Review of a minibinder against a Streptococcus S24/S26-family peptidase domain

The target is a peptidase S24/S26A/S26B/S26C domain-containing protein from Streptococcus, and the sequence used may be only one domain of it. The binder is a 79-residue helical minibinder.

Target sequence: MSKEIREKDHRKQIVKQDKRPTKRVSIYAKADAQGFELSEVPVDCLDYPVPIPVHDIAFKVVGDSLQPSFFDDEVIFVIKDSILRTGDICIVQLKCQYHVMKVSQNRDNGDILLNSLNSSKVPNTLSEKDDFTIFGKVVLM
Starting binder sequence: MSKSIKVAKWIIKNYKKLSPEDIVDYYLMFQNLFLGIPQEHDEAEEKYRKKLYEKRKNEEGIKEMIEYVKEKLKILESQ

The predicted pose of the binder on its target:
């Protein structure tokens, strides 16, 4: 019994496998430009190569509607309670759905705007007058 | 395929449908990916973005940005 285990271990040591360190990442939504729901439990889990950025929650991108900012199968890491600046990408809550939006500034009056990453999807633009909540900031890698 | 290659190909395919502001933003995203610079938006990065936009929002400026992307894509694909 112990001989067979040692022989298997010895063979694995001789044949170096390229194993990048990974950690489990729980996925709480499948994100696209049309809007998505958050789950209270993971909808997926995956082994993600270290280092993993500091984050509060993670989503997985599905499809091509967030290109070129995010491609299919990319993981979006989100931090809550962050200061947002022009150019940042954030997650907003509108009623029951969440959206990936980009922070911009109106050139004429200086107002802060949130724009969709896909101009053919609603909501296309949000302003301070709209009834939304900032859920978090996307960690850009 | 690296994200820098994916972004470069996307810009080349789509820039004619984009506003000059969007082209500058995606050009900077690609430039940061190519150079290995973090995609952070501090005051210095914002200042540089505004300068670039004013300089490159015209037809010649757009052409220069697209040629940069094409040139760097060739380098990336040759590796």
């Amino acid at each position: 019994m112990s001989k067979e285990i040692r022989e298997k271990d010895h063979r694995k040591q001789i044949v170096k496998q390229d194993k990048r360190p990974t950690k489990r990442v729980s996925i709480y939504a499948k994100a696209d430009a049309q809007g998505f729901e958050l789950s209270e439990v993971p909808v997926d889990c995956l082994d993600y190569p270290v280092p993993i950025p500091v984050h509060d929650i993670a989503f997985k991108v599905v499809g091509d509607s967030l290109q070129p900012s995010f491609f299919d199968d990319e993981v979006i890491f989100v931090i809550k309670d962050s200061i947002l600046r022009t150019g940042d990408i954030c997650i907003v809550q509108l009623k029951c759905q969440y959206h990936v939006m980009k922070v911009s500034q109106n050139r004429d009056n200086g107002d802060i705007l949130l724009n969709s990453l896909n101009s053919s999807k609603v909501p296309n633009t949000l302003s301070e007058k709209d009834d939304f909540t900032i859920f978090g900031k996307v960690v850009l890698m | 395929m690296s994200k820098s290659i994916k972004v470069a190909k996307w810009i080349i395919k789509n820039y004619k449908k984009l506003s000059p502001e969007d082209i500058v933003d995606y050009y900077l995203m690609f430039q940061n990916l190519f150079l290995g610079i973090p995609q952070e938006h501090d005051e210095a990065e914002e200042k540089y973005r505004k300068k670039l936009y004013e300089k490159r929002k015209n037809e010649e400026g757009i052409k220069e940005m697209i040629e940069y992307v094409k040139e760097k894509l060739k380098i990336l694909e040759s590796q």

All structures and outcomes here are computed from models and interface scoring; none has been measured at the bench.

The starting binder reaches the target through three helices and a loop. In helix 1, binder Lys3 pairs with target Glu74 and its side chain hydrogen-bonds to the backbone of target Ser69. Binder Lys6 and Val7 lie against target Phe71, and binder Trp10 covers target Gln67 and Pro68. In helix 2, binder Asp25 forms a salt bridge with target Lys102, while Tyr26 and Met29 rest on target Pro68 and Ser69. The loop places binder Gln39 by target Leu140 and His41 by target Gly87. In helix 3, binder Glu46 meets target Thr86, and Tyr53 stacks and hydrogen-bonds with target Arg107. The target's N-terminal segment, rich in Lys and Arg, lies nearby.

Each round below starts from the current lead, and its edits carry forward only if they improve the prediction.

1. Scored the variant with Tyr26Trp, Met29Val, Glu46Gln and Tyr53Glu; the predicted effect is detrimental, and the starting design stays the lead. Before the edits, binder Tyr26 and Met29 cover target Pro68 and Ser69, Glu46 touches Thr86, and Tyr53 holds Arg107. Afterwards the model finds no placement it trusts, so no new contacts can be read. A glutamate facing target Arg107 looks reasonable on charge alone, yet the set fails, and the four edits cannot be separated.

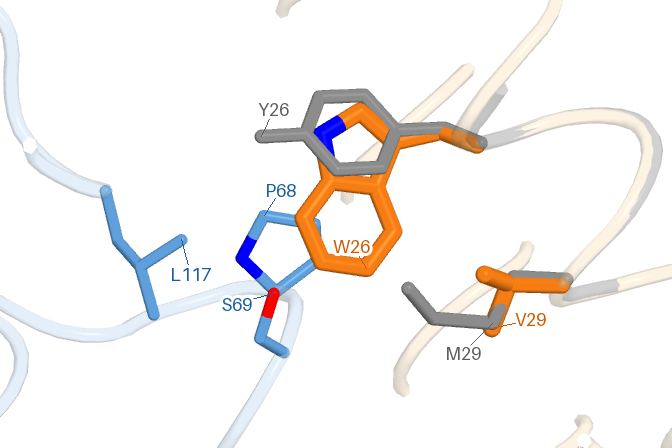
Binder edits Tyr26Trp and Met29Val near target Pro68, Ser69 and Leu117, with the old side chains gray, the new ones orange and the target's residues blue. Dashes in these pictures mark polar contacts in a single prediction; some don't hold up in repeat predictions, and the text doesn't count them.

2. Against the current lead, the combination Val7Trp, Glu21Asp, Gln39Met and Tyr53Asp likely loses on binding, and by a wide margin. The lead is unchanged. Binder Val7 is a small side chain against target Phe71, Gln39 sits by Leu140, Tyr53 holds Arg107, and Glu21 has only a marginal contact with Arg107. The variant has no reliable pose. Tryptophan is much larger than valine and may not fit beside Phe71, but that is an inference, and three other edits share the result.

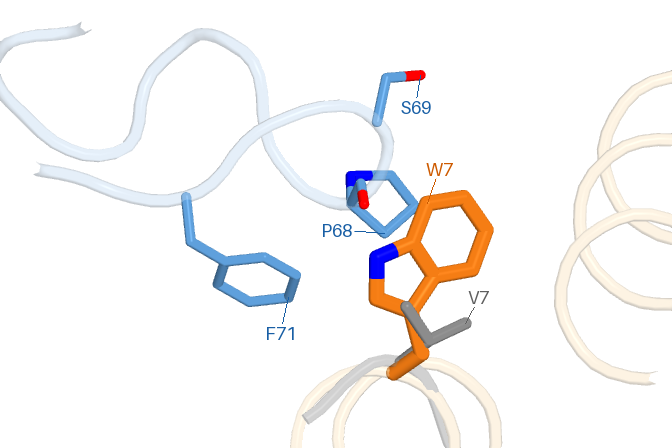
Binder edit Val7Trp near target Pro68, Ser69 and Phe71.

3. The binder bearing Trp10Tyr, Met29Lys, His41Phe and Glu64Lys underperforms the current lead by far in the predictions, so none of the four is kept. Three of these positions touch the target in the lead: Trp10 on Gln67 and Pro68, Met29 on Ser69, His41 on Gly87. Glu64 has no steady contact. The edited complex cannot be placed with confidence. Phenylalanine gives up the polar character of His41, a possible cost, but the round does not isolate it.

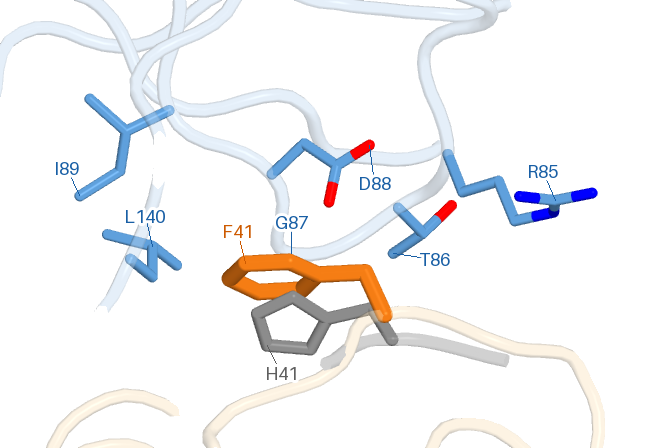
Binder edit His41Phe near target Arg85, Thr86, Gly87, Asp88, Ile89 and Leu140.

4. On the matter of Lys3Leu, Gln39Ala, Glu46Asp and Arg49Lys, predicted binding suffers badly, and the lead stands. Binder Lys3 has the most to lose: its charge pairs with target Glu74 and its side chain hydrogen-bonds to the Ser69 backbone. Leucine can do neither. Gln39 also gives up bulk near Leu140, while Glu46 and Arg49 both sit near Thr86. With no dependable pose and four edits together, the loss of the lysine's charge is only a plausible contributor.

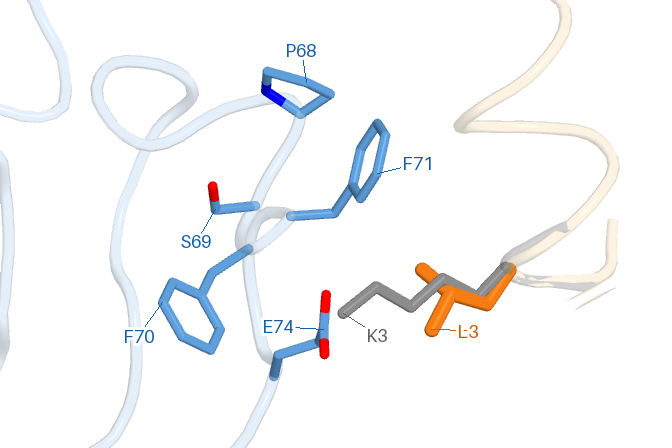
Binder edit Lys3Leu near target Pro68, Ser69, Phe70, Phe71 and Glu74.

5. Against the target, Tyr53Phe makes for an essentially unchanged binder by prediction, and it is not carried forward. The edit removes only the hydroxyl group. In the lead, binder Tyr53 stacks and hydrogen-bonds with target Arg107; in the new pose, Phe53 has no steady contact. The binder shifts, and Ile37, Tyr48 and Lys55 pick up target Lys8, Arg6 and Glu4. Those gains may offset the loss, which suggests the Arg107 contact is not essential.

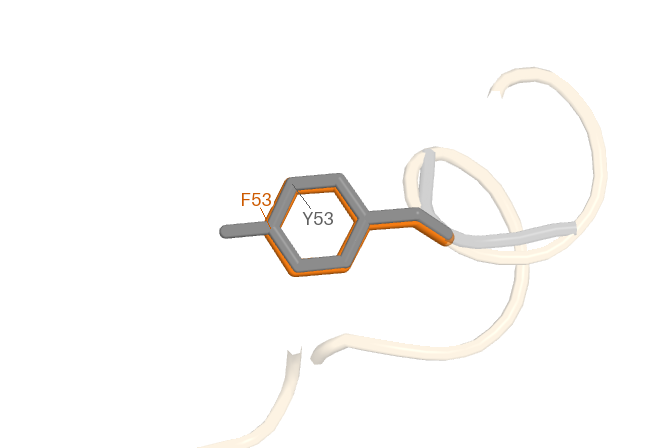
Binder edit Tyr53Phe, with no target residue close enough to be drawn.

6. Gln31Glu in the binder is expected to raise affinity for the target, and it becomes part of the lead. Gln31 has no steady contact beforehand. Glu31 lies against target Arg6 and forms a salt bridge with it, a sensible match of opposite charges. As the pose shifts, binder Asn32 hydrogen-bonds to Arg6 and Leu35 rests on it, while Tyr53 no longer stacks on Arg107. The new attraction to Arg6 is the likeliest reason for the gain.

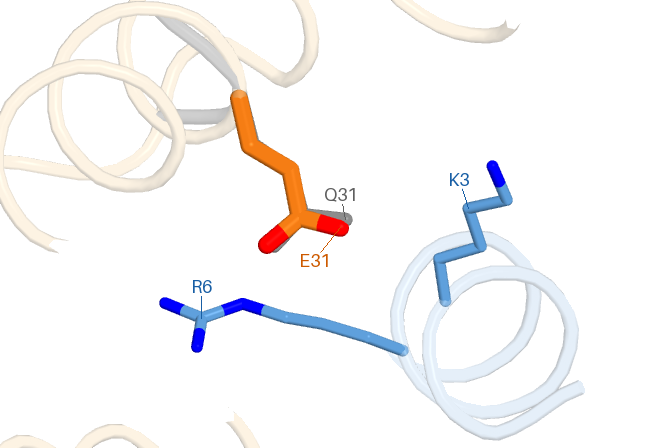
Binder edit Gln31Glu near target Lys3 and Arg6.

7. Scored the Tyr48Arg variant; the predicted effect is inconsequential, and Tyr48 stays. In the lead, this helix 3 tyrosine rests against target Arg6. Arg48 has no steady contact, and the shifted pose also drops the Asn32 and Leu35 contacts with Arg6. Placing a positive side chain near another is an unpromising match, yet the prediction barely moves. The listed contacts do not explain why so much can be lost at no cost.

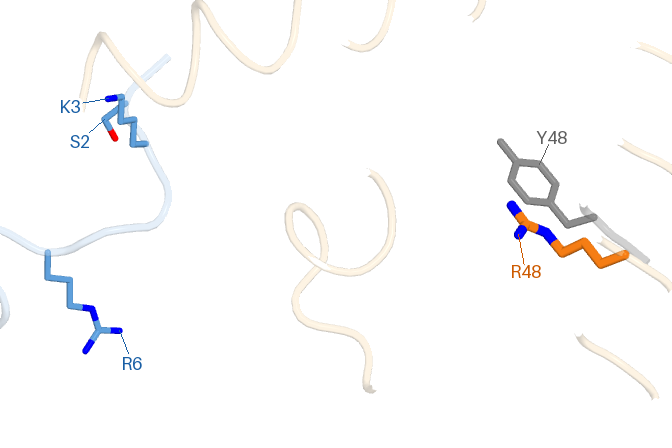
Binder edit Tyr48Arg near target Ser2, Lys3 and Arg6.

8. Against the current lead, His41Asn likely wins on binding, and it is carried forward with Gln31Glu. Binder His41 already touches target Gly87, its side chain hydrogen-bonding to the backbone there. Asn41 keeps both contacts and adds a hydrogen bond to target Asp88. Met29 also reaches Pro68, though Asn32 and Leu35 let go of Arg6. A compact, polar, uncharged side chain appears to suit this spot, probably because it serves both neighbors at once.

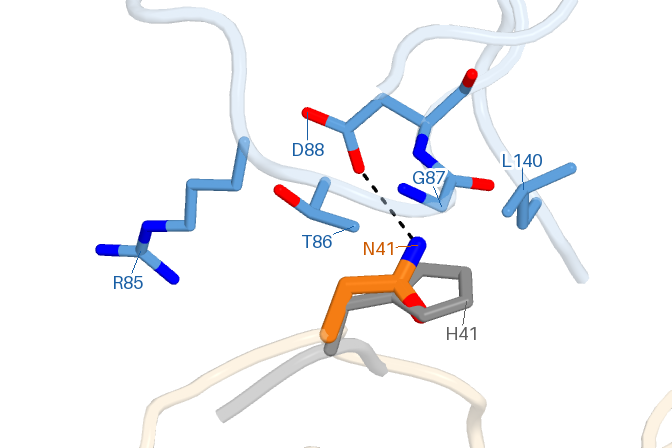
Binder edit His41Asn near target Arg85, Thr86, Gly87, Asp88 and Leu140.

9. The binder bearing Val7Met, Trp10Leu, Gln39Leu and Glu40Asp underperforms the current lead by far in the predictions, and all four edits are dropped. Met7 touches target Pro68 as well as Phe71, and Leu10 trades Gln67 for Phe71, so helix 1 remains in contact. Leu39 keeps only a faint hold on Leu140 and Met141, and Asp40 has none. Elsewhere the Asp25 salt bridge with Lys102 and the Asn41 bond to Asp88 disappear. Losing those polar links may outweigh new contacts with Arg6, but no single edit can be blamed.

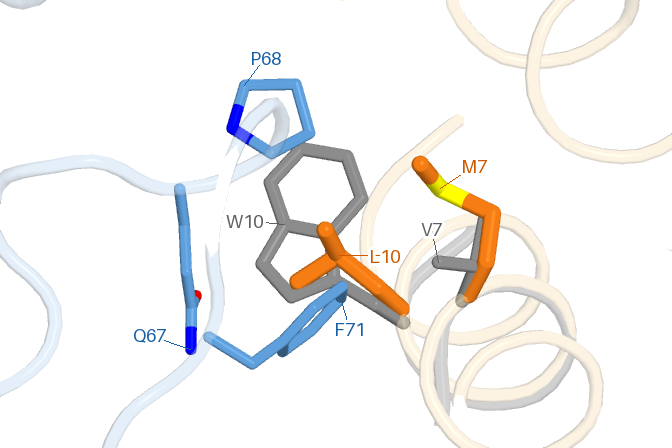
Binder edits Val7Met and Trp10Leu near target Gln67, Pro68 and Phe71.

10. On the matter of Tyr26Val, Asn41Asp, Asp42Arg and Lys50Thr, predicted binding suffers, and the lead is kept. Val26 still touches target Pro68. Arg42 gains a salt bridge with Asp88 and lies against Arg85. Asp41, however, loses every steady contact that Asn41 had with Gly87 and Asp88. Its negative charge beside Asp88 is a likely source of repulsion, though the edits were only tested together. Lys50 has no steady contact before or after the change.

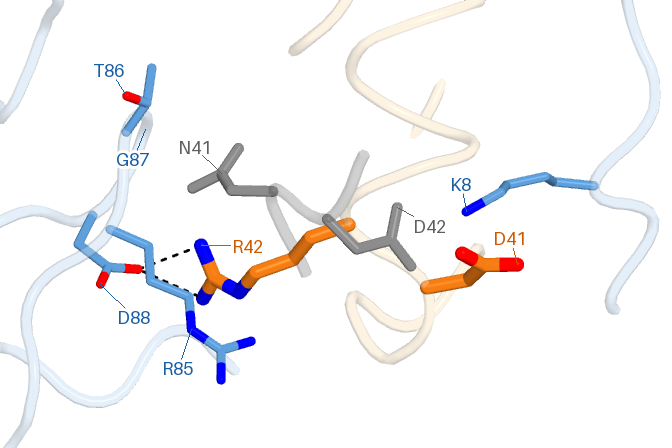
Binder edits Asn41Asp and Asp42Arg near target Lys8, Arg85, Thr86, Gly87 and Asp88.

11. Against the target, the set Trp10Tyr, Ser19Thr, Leu28Ile and Ile37Leu makes for a better binder by prediction, and all four join the lead. Tyr10 covers target Gln67 and Pro68 just as Trp10 did, so a smaller aromatic ring is enough to keep that contact. Residues 19 and 28 have no steady contact in either version, and Leu37 only grazes Arg11. In the shifted pose, Gln39 rests on Met141. The backbone of Asn41 bonds to Arg85, and its side chain bonds to the Thr86 backbone instead of Gly87's. The loop contacts may account for the gain, but which edit brings them is unknown.

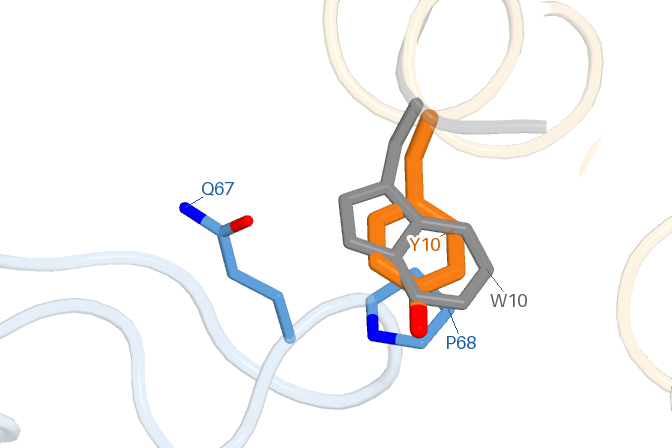
Binder edit Trp10Tyr near target Gln67 and Pro68.

12. Tyr27Gln in the binder is expected to lower affinity for the target, and by a large amount, so Tyr27 stays. Its direct contact is slight, a touch on target Ile5, and Gln27 loses even that. The larger change is in the loop: Gln39 leaves Met141, and Asn41 gives up its bonds to Arg85 and Thr86 while regaining the one to the Gly87 backbone. Replacing an aromatic ring with a polar chain may disturb how the binder sits, since the direct contact alone looks too small to explain the drop.

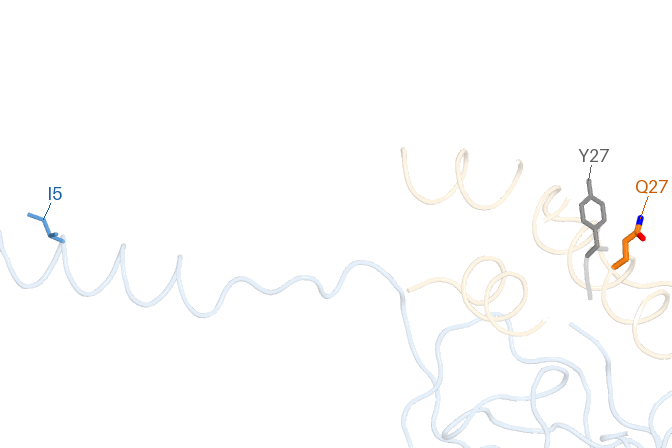
Binder edit Tyr27Gln near target Ile5.

13. Scored the Lys55Phe variant; the predicted effect is detrimental, and the lead does not change. Binder Lys55 makes a marginal contact with target Glu4, an acidic residue that suits its positive charge. Phe55 has no steady contact and cannot offer that attraction. The pose also shifts. Loss of a favorable charge is a fair inference, although such a faint contact explains the result only in part.

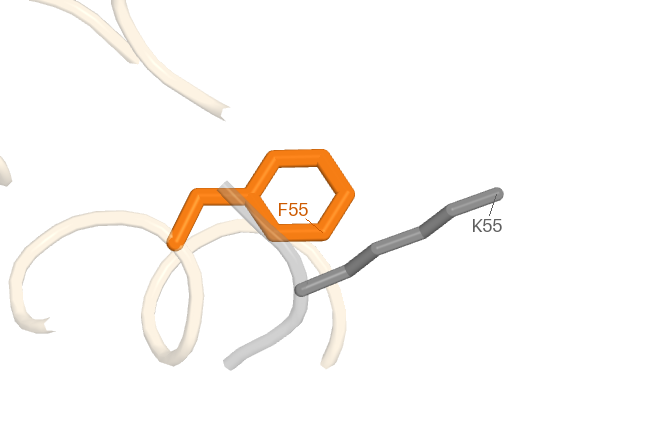
Binder edit Lys55Phe, with no target residue close enough to be drawn.

14. Against the current lead, Leu35His likely ties on binding, and Leu35 is retained. The leucine only grazes target Arg6, Arg11 and Gln13, and His35 makes no steady contact in a slightly different pose. With so little held at the start, there is little to lose, which fits the flat prediction.

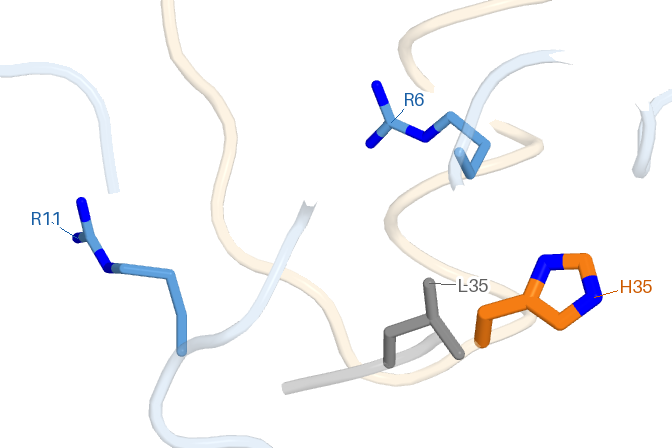
Binder edit Leu35His near target Arg6 and Arg11.

15. The binder bearing Asp25Glu, Asp42Arg, Leu52Thr and Lys55Ile underperforms the current lead by far in the predictions, and nothing is carried over. Glu25 keeps the salt bridge with target Lys102, and Arg42 again pairs with Asp88. Against this, Thr52 loses a faint touch on Ile5, Ile55 loses Glu4, and the loop loses its contacts with Met141, Arg85 and Thr86. The new charge pair evidently does not make up for the rest, but the damage cannot be assigned to one edit.

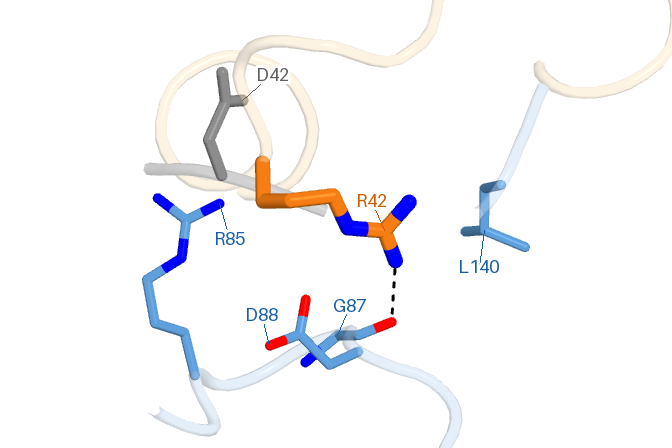
Binder edit Asp42Arg near target Arg85, Gly87, Asp88 and Leu140.

16. On the matter of Lys3Leu, Leu35Lys, Glu64Ile and Tyr68Met, predicted binding suffers badly, and the lead stands. Binder Lys3 now touches target Phe71 in addition to its bonds with Glu74 and the Ser69 backbone. Leu35 and Tyr68 have only marginal contacts near the target's N-terminus, and Glu64 has none. The variant yields no trustworthy pose. Lys3Leu again removes a charge that Glu74 pairs with, and Lys35 adds a positive charge near Arg6 and Arg11; either could contribute.

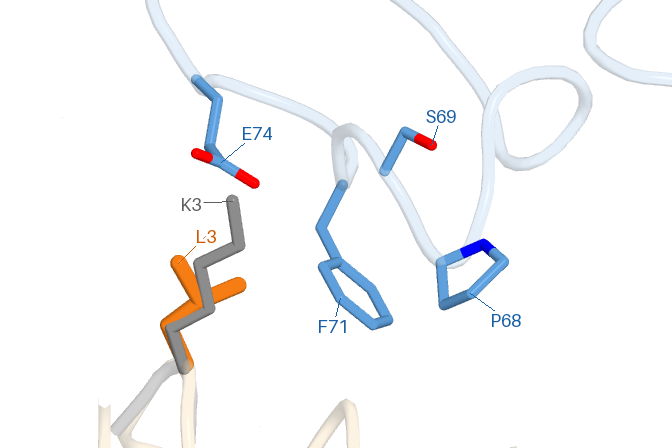
Binder edit Lys3Leu near target Pro68, Ser69, Phe71 and Glu74.

17. Against the target, Lys6Val makes for a far worse binder by prediction, and Lys6 is kept. This is a single edit, so the effect belongs to position 6. Binder Lys6 lays its long side chain against target Phe71. Valine is shorter and uncharged, and the model no longer finds a confident placement. The likely loss is reach across the ring, though without a pose this stays an inference.

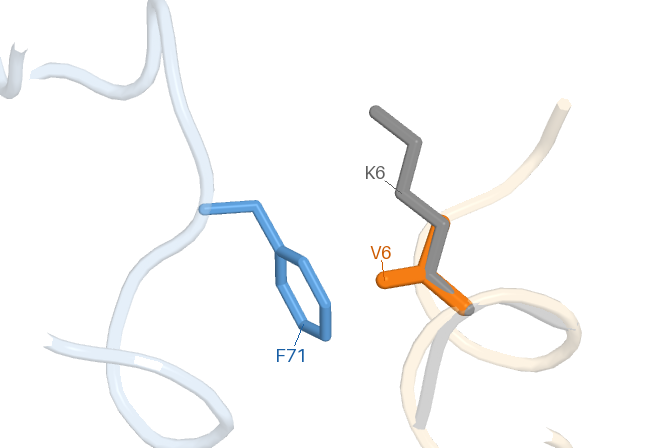
Binder edit Lys6Val near target Phe71.

18. Lys50Thr in the binder is expected to leave affinity for the target intact, and the lead keeps Lys50. Neither side chain makes a steady contact with the target, and no other contact is seen to change. The position appears to lie outside the working interface, which fits the result.

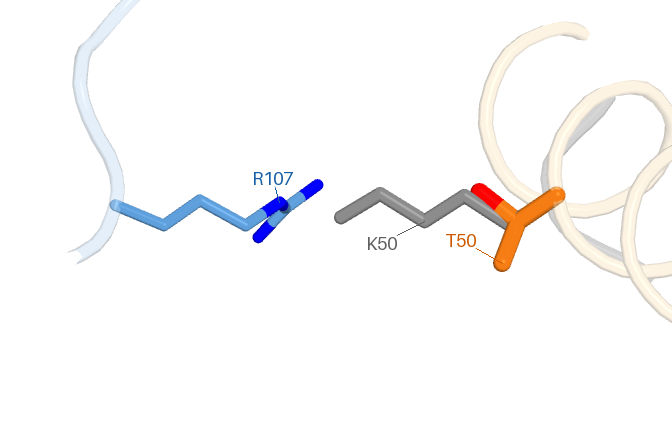
Binder edit Lys50Thr near target Arg107.

19. Scored the variant with Lys6Asn, Asn32Phe, Gly36Asn and Glu67Val; the predicted effect is strongly detrimental, and the lead is unchanged. Asn6 still touches target Phe71, so that contact alone does not secure the binder. Phe32 cannot replace the hydrogen bond Asn32 makes to target Lys8. Asn36 loses a faint touch on Gln13, and Glu67 has no contact to lose. The loop again leaves Met141, Arg85 and Thr86. The shared loss is clear, its source is not.

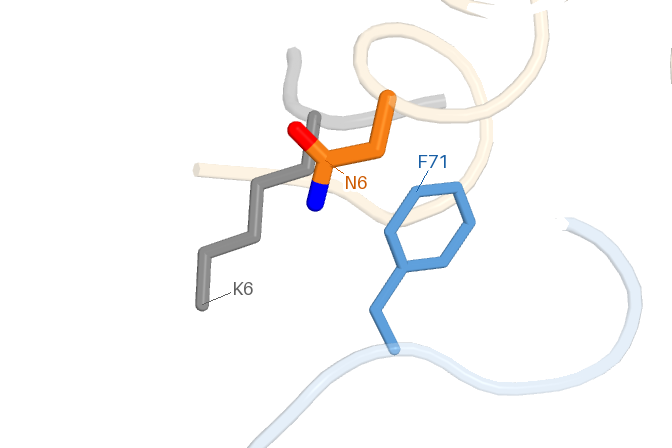
Binder edit Lys6Asn near target Phe71.

The overall best is the lead from round 11, carrying Trp10Tyr, Ser19Thr, Leu28Ile, Gln31Glu, Ile37Leu and His41Asn. It is predicted to be far better than the starting binder, with a confident modelled interface.

Final binder sequence: MSKSIKVAKYIIKNYKKLTPEDIVDYYIMFENLFLGLPQENDEAEEKYRKKLYEKRKNEEGIKEMIEYVKEKLKILESQ

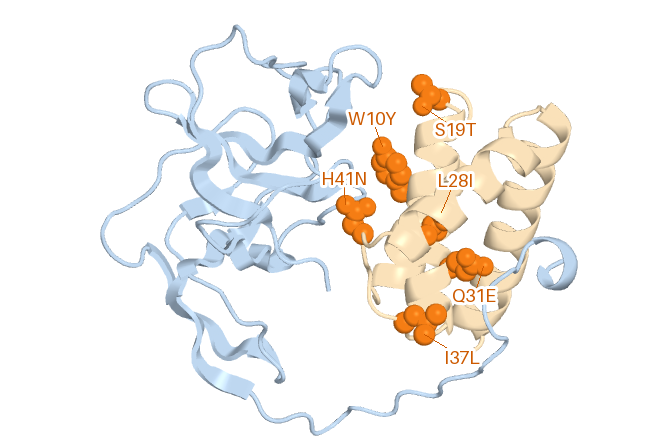
The whole final complex, with the target pale blue, the binder pale orange and the side chains that differ from the start shown as orange spheres.

What this target wants from a binder, as far as the predictions favor anything, is a mostly polar grip around a small greasy patch. Target Phe71, Pro68 and Ser69 form one anchor. Position 6 favors lysine, as the single change to valine shows. Position 3 also seems to need lysine, to pair with Glu74, though leucine there was only tried in company. Position 10 accepts tyrosine in a winning set and loses with leucine in another; an aromatic side chain is the safer choice. Position 7 is best left as valine, since both larger replacements came in losing sets.

The second anchor is the target's loop from Arg85 to Asp88. Asparagine at position 41 is favored over histidine, and both phenylalanine and aspartate appear in losing sets. Keep Gln39 beside it: every replacement tried there lost, always with other edits. An acid at position 25 preserves the pairing with Lys102.

Toward the basic N-terminal segment, glutamate at position 31 is favored, although its salt bridge with Arg6 is not among the final pose's contacts. Keep Tyr27, whose loss is costly beyond its small contact, and Lys55 near Glu4. Positions 35, 48, 50 and 53 each tolerate at least one single change, so they offer room but little promise. Avoid trading polar loop contacts for grease, and do not count on a new salt bridge, such as Arg42 with Asp88, to repay contacts lost elsewhere.